# Changing a nanobody against a DUF167 protein

The starting design is a 113-residue nanobody that rests its three CDR loops and part of its framework against a DUF167 domain-containing protein from an unclassified Minwuia. All structures and binding outcomes here are computed, and none has been measured.

Target: MLLHLHVSPGASRSRVEDWRTDPDGTQRLRVRVAAPPEKGKANRAVIRLLADVLNVAPRDIEVVRGEISRAKTVQIAGAEAELRRLLPPQPPSGAQ

Starting nanobody: QVQLVESGGGLVQPGRSLRLSCAASGYTISRDVTAWYRQAPGKQRELVASIAPLDMTTYADSVKGRFTISRDNGKNTVYLQMNSLKPEDTAVYYCNVGNRDYWGQGTQVTVSS

A model of the two together, with the target as the first chain:
């Protein structure tokens, strides 16, 4: 499963928030991480957070886009339907 | 098997409150995301609020600050507290678990003068 994220580092605690739509139409799941924005630290915190939320191993999650950006994409091993049972509902594309 | 029962709907005046319940049997409700949706006549079903494992909550912008979703694991139940109700909140309210394509009859909420 590909999951598009907006990552805010430096939070008091790590948490998944809600879906937001970027100006270009991309839907991103907002996440906060209790890690500094420094190289690699935020990415490791995102992986730990999502592993806990999705009940998967950290090795099942890879940052595939935006390694140094707040707008990231992760690849998550597993059945998409099962993983989405654990996430906030994503709004349909083109919802008005 | 898995059963979800929505309850707590009714007819109320604007500005009043209702509390909806989504009670689960044959299933531990805290394991998956639970979401409240609503559908008014002639409109698409829309997300109102959700609560995921680890108590992650979301709200539609139209209800934020007025509605609160919560979970009581001891009763295997998710609640939607709806305060400051408006006529535009009139709809059939459904609970859904795990983002599955399974829908009950829902509970009617009518807000009218």
């Amino acid at each position: 499963m590909l999951l598009h994220l907006h990552v805010s580092p430096g939070a008091s605690r790590s948490r998944v928030e809600d879906w937001r739509t970027d100006p270009d139409g991309t839907q991103r799941l907002r996440v906060r991480v209790a890690a500094p924005p420094e190289k690699g630290k935020a990415n490791r915190a995102v992986i730990r957070l999502l592993a806990d939320v999705l009940n998967v191993a950290p090795r099942d999650i890879e940052v595939v886009r935006g390694e140094i950006s707040r707008a990231k994409t992760v690849q998550i091993a597993g059945a998409e339907a099962e993983l989405r049972r654990l996430l906030p509902p994503q709004p349909p594309s083109g919802a008005q | 098997q898995v059963q979800l029962v929505e309850s707590g709907g009714g007819l109320v005046q604007p500005g009043r409150s209702l509390r909806l319940s989504c009670a689960a049997s044959g299933y531990t409700i805290s394991r998956d995301v639970t979401a409240w949706y609503r559908q008014a006549p002639g409109k698409q079903r829309e997300l109102v609020a959700s609560i995921a494992p680890l108590d992650m909550t979301t709200y539609a912008d139209s209800v934020k600050g007025r509605f609160t979703i919560s979970r009581d694991n001891g009763k295997n139940t998710v609640y939607l507290q709806m305060n400051s109700l408006k006529p535009e909140d009139t709809a059939v309210y459904y609970c859904n678990v795990g983002n599955r394509d399974y829908w009950g009859q829902g509970t009617q909420v009518t807000v009218s003068s």

Residues are numbered sequentially along each chain. In CDR1, V33 makes a backbone-to-backbone hydrogen bond with target R85, and D32 forms a salt bridge with the same arginine. CDR2 residues P53, L54 and M56 cover a nonpolar patch of target V16, V53 and L86. In CDR3, N99 hydrogen-bonds to the backbone of target R84 and L87. From the framework, L47 meets target P89 and D61 pairs with target R20.

Each variant is made from, and compared with, the best design so far, called the parent.

## S50→R

What does arginine do at CDR2 position 50? Computed binding drops sharply. The small serine lies against target P89, whereas the variant cannot be placed reliably on the target. A long, charged side chain probably does not fit here.

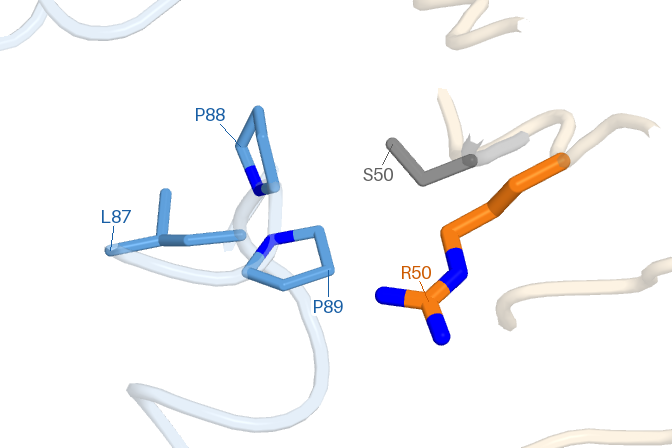
S50→R beside target L87, P88 and P89, with the old side chain gray, the new one orange and target residues blue. Dashes in these pictures mark polar contacts in a single prediction; the text counts only contacts that most of the models share.

## R31→P and N99→L

How do proline in CDR1 and leucine in CDR3 fare together? Predicted binding is greatly reduced. In the parent, R31 grazes target L86, while N99 bonds to the target backbone and touches target P89. The variant has no dependable binding position. Leucine cannot make asparagine's side-chain hydrogen bonds, and proline may distort CDR1, so either could be responsible.

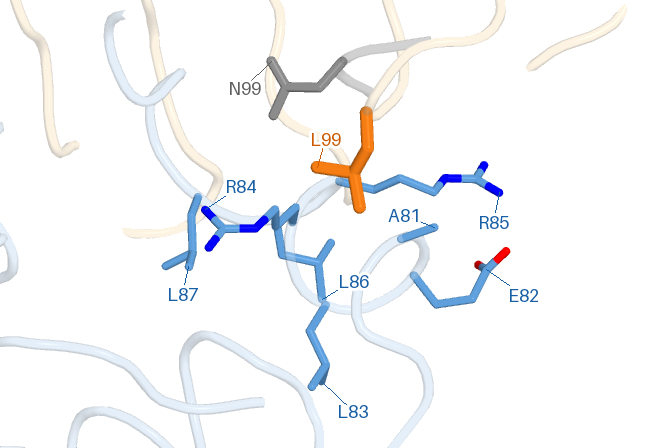
N99→L, with the variant laid onto the parent's pose, beside target residues A81 through L87.

## G98→P

What if proline replaces this CDR3 glycine? The variant is expected to be a much weaker binder. G98 only brushes target R85, yet with proline the predicted complex becomes uncertain. The loop may need a backbone shape or close fit that glycine allows.

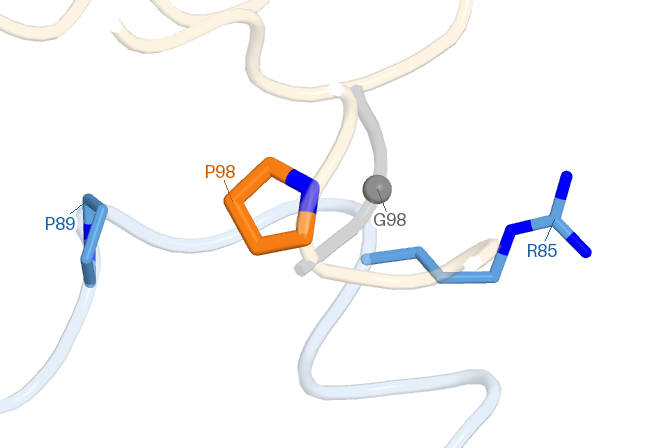
G98→P, with the variant laid onto the parent's pose, near target R85 and P89.

## R31→K and D101→E

Do two changes that preserve charge matter? Computed binding goes up, and this variant becomes the parent. K31 grazes target L86 just as arginine does. In CDR3, D101 has no lasting contact, but the longer E101 forms a salt bridge with target R85. Binder V33 also gains target P89, while binder N99 loses that contact and its hydrogen bonds to the target backbone. The new bridge is a plausible cause, though neither change is tested alone.

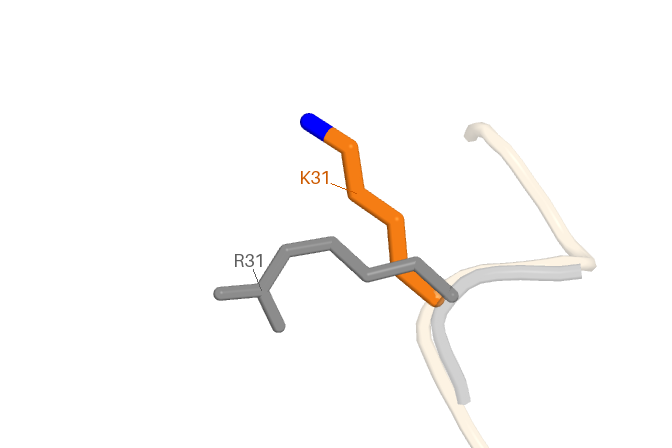
R31→K, with no target residue close enough to be drawn.

## T58→V

Does CDR2 position 58 need its hydroxyl? Predicted binding is essentially unchanged, and the parent keeps threonine. The similarly shaped valine touches the same target residues, D18 and P88, suggesting that shape matters more than the hydroxyl. Binder D61 also comes near the like charge of target D18.

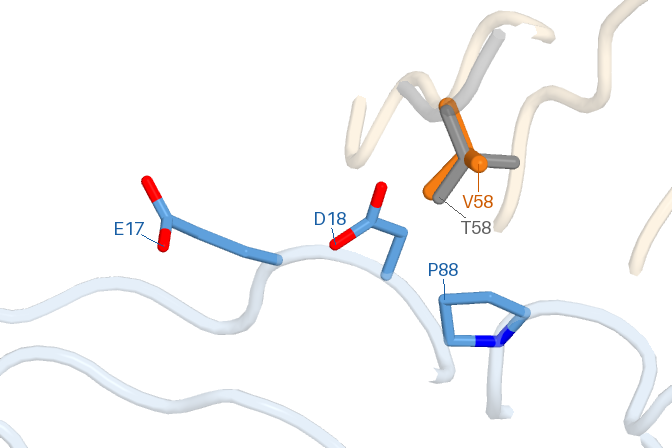
T58→V beside target E17, D18 and P88.

## R100→I

How does isoleucine fare at CDR3 position 100? Computed binding goes down steeply, so arginine stays. R100 has no persistent target contact in this parent, and the variant cannot be positioned with confidence. The contacts do not explain the loss.

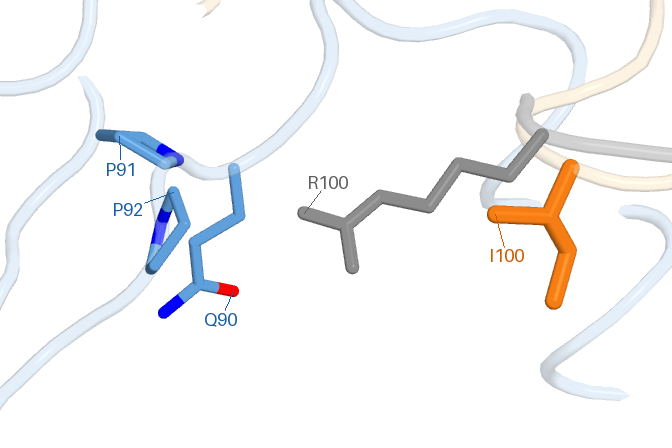
R100→I near target Q90, P91 and P92.

## L54→M

What happens with methionine at CDR2 position 54? Predicted binding stays about level, and leucine is retained. Both side chains rest against target V53, so either nonpolar residue seems able to cover this spot.

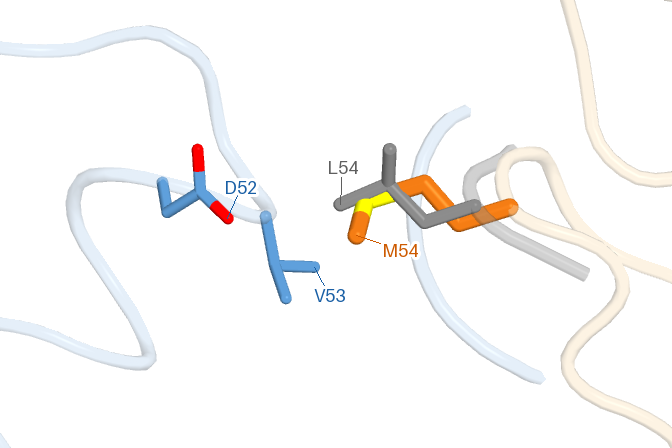
L54→M beside target D52 and V53.

## D32→V

What follows when this CDR1 aspartate becomes valine? The variant is expected to be a stronger binder and becomes the parent. Valine gives up the salt bridge with target R85 but still lies against that residue. With binder E101 already pairing with the arginine, a second acid may add little, while a nonpolar side chain is less costly to remove from water.

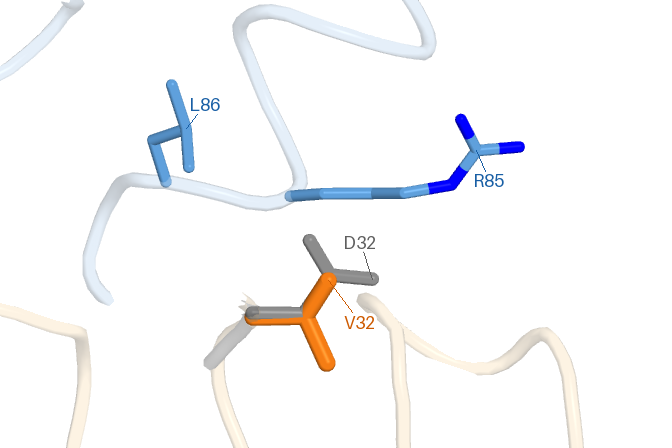
D32→V beside target R85 and L86.

## R100→M

Does unbranched methionine suit position 100? Predicted binding is greatly reduced, and the change is dropped. In this parent, R100 hydrogen-bonds to the backbone of target Q90. Methionine instead lies against target R85, and binder E101 loses its salt bridge there. Binder G98 and N99 gain hydrogen bonds to the target, but these apparently do not make up for the losses.

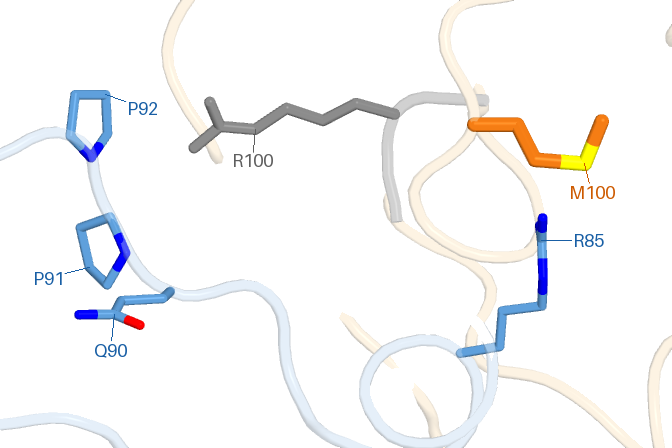
R100→M with target R85, Q90, P91 and P92.

## V32→I

What does an extra carbon do at position 32? Computed binding hardly moves, so valine remains. Isoleucine likewise leans on target R85. Binder L47, A52 and M56 gain contacts with target P91, L87 and P88 respectively, while binder V33 loses target L87. Either branched side chain appears adequate.

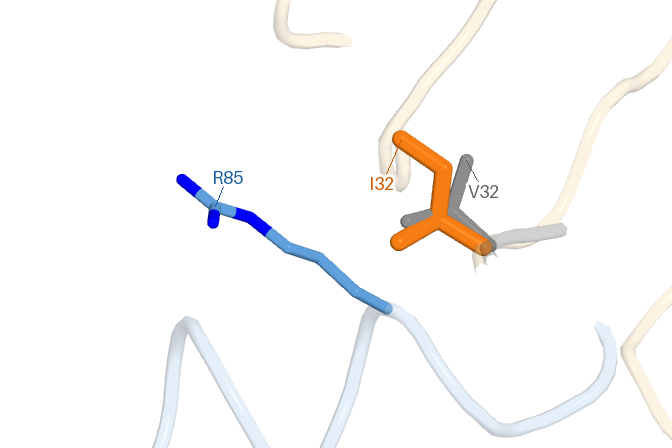
V32→I beside target R85.

## A52→I

How does a bulkier side chain fare at CDR2 position 52? Predicted binding is improved, making this variant the parent. Alanine only skims target L86, L87 and P88, whereas isoleucine sits firmly against them and reaches target V16. Nearby, binder L54 gains target D52 and binder M56 gains target R15 and L49, although binder S50 eases away from target P89. Isoleucine probably fills a nonpolar hollow that alanine leaves open, helping CDR2 to settle.

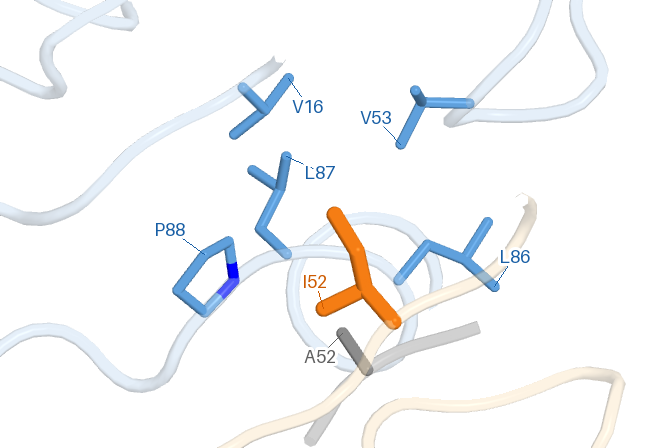
A52→I among target V16, V53, L86, L87 and P88.

## Y27→T

Does the aromatic ring at CDR1 position 27 matter? The variant is expected to bind about as well as the parent, which keeps tyrosine. Y27 has only a glancing contact with target R85, and threonine has no consistent one, so there seems to be little to lose.

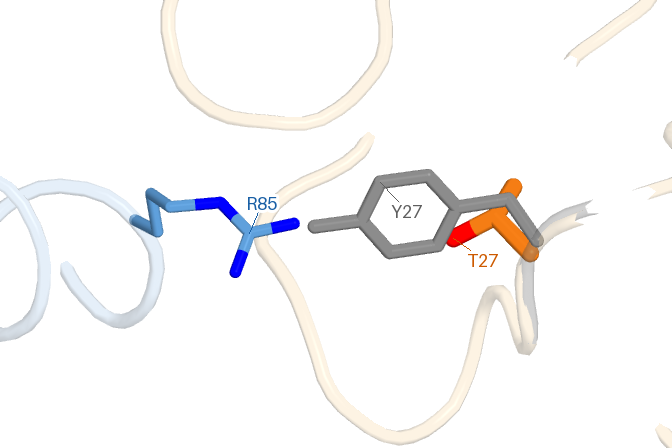
Y27→T near target R85.

## G98→E

What does glutamate do at position 98? Computed binding falls a long way, and glycine stays. Where glycine just brushes target R85, glutamate presses against it and forms a salt bridge. However, binder R100 loses its bond to target Q90 and approaches the like charge of target R85. Binder K64 loses a salt bridge with target D18, and binder N99 shifts from target R84 to P89. As with proline, replacing glycine may disturb the loop, at a cost that a new charge pair cannot repay.

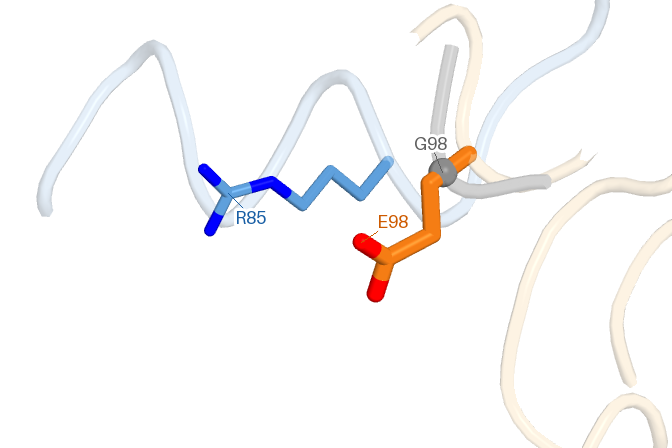
G98→E beside target R85.

## I52→T

Can threonine stand in for isoleucine at position 52? Predicted binding is reduced, so isoleucine is kept. The smaller, more polar threonine still touches target L87 and P88 but lets go of target V16 and L86. Binder L54 and M56 also lose the contacts they gain with isoleucine. This reversal supports the idea that nonpolar bulk here helps seat CDR2.

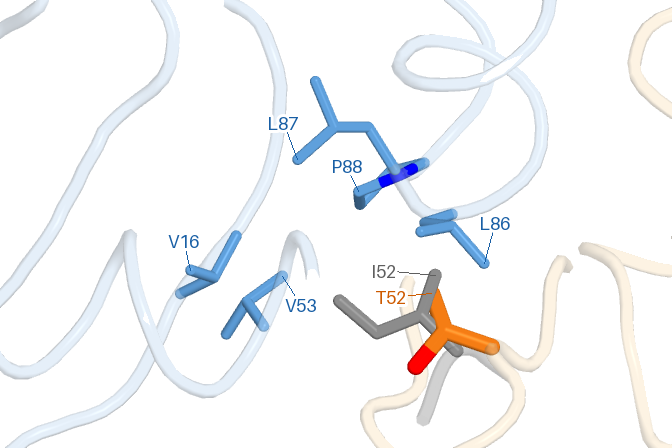
I52→T among target V16, V53, L86, L87 and P88.

## R100→L

What about leucine at position 100? Computed binding is roughly unchanged, and the parent retains arginine. Leucine loses the bond to target Q90 and only grazes target R85, and binder K64 loses its bridge to target D18. Possibly in compensation, binder N99 regains hydrogen bonds to the backbone of target R84 and L87, and binder Y37 meets target P89. The contacts do not settle why leucine is tolerated when isoleucine and methionine are not, and each is tested in a different parent.

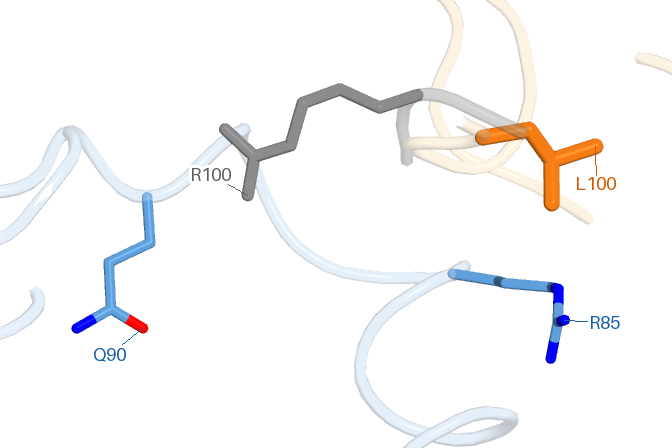
R100→L near target R85 and Q90.

## Y27→N

How does asparagine fare at position 27? Predicted binding holds about steady, and tyrosine stays. Like threonine, asparagine gives up the faint contact with target R85, consistent with this position lying at the edge of the interface.

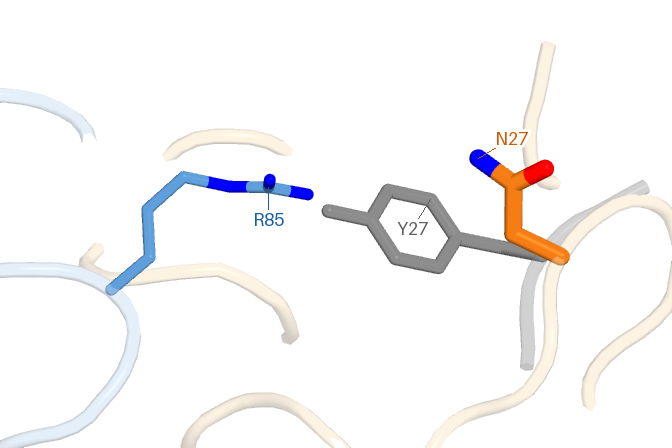
Y27→N near target R85.

## S50→T and E101→L

What comes of pairing threonine in CDR2 with leucine in CDR3? The variant is expected to be a weaker binder, and neither change is kept. T50 skims target P88 and P89 as serine does. L101 touches target R85 but cannot form glutamate's salt bridge. Binder V33 and L47 lose target P89 and binder T58 loses target P88, although binder N99 gains contacts. The missing bridge is a likely contributor, but the two changes cannot be separated.

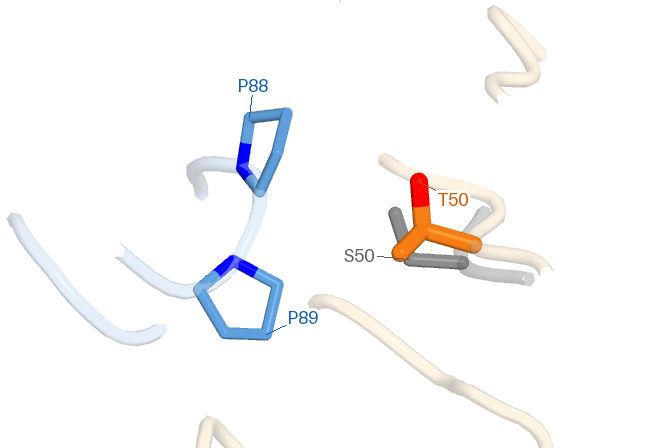
S50→T beside target P88 and P89.

## The design with R31→K, D32→V, A52→I and D101→E

The best design overall carries these four changes. Its predicted binding is greatly improved over the start, and its interface is modelled with confidence.

Final nanobody: QVQLVESGGGLVQPGRSLRLSCAASGYTISKVVTAWYRQAPGKQRELVASIIPLDMTTYADSVKGRFTISRDNGKNTVYLQMNSLKPEDTAVYYCNVGNREYWGQGTQVTVSS

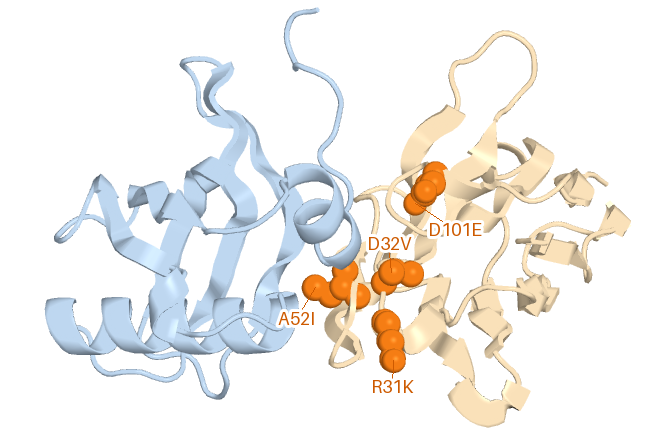
The whole final complex, with the target pale blue, the binder pale orange and the side chains that differ from the start as orange spheres.

## What this target wants from a binder

The predictions favor a nonpolar CDR2 surface over target V16, L49, V53 and L86 through P88. A bulky hydrophobic side chain at binder position 52 suits this patch, with isoleucine preferred to alanine or threonine. Binder P53, L54, M56 and T58 complete the surface, and methionine at 54 or valine at 58 serves about equally well.

Around target R85, the favored arrangement is a backbone hydrogen bond from binder V33, a salt bridge from binder E101 and, with that glutamate present, valine or isoleucine at binder position 32. In the framework, L47 covers target P89, while binder D61 and K64 pair with target R20 and D18, though these positions are not varied. Binder position 27 tolerates smaller polar residues.

The predictions disfavor arginine at binder position 50, proline or glutamate in place of G98, and the pairs R31→P with N99→L and S50→T with E101→L. Binder R100, which reaches the backbone of target Q90, is safest left alone, since the nonpolar replacements tried are at best neutral. Overall, they favor filling the nonpolar space under CDR2 while keeping position 50 small and glycine at position 98.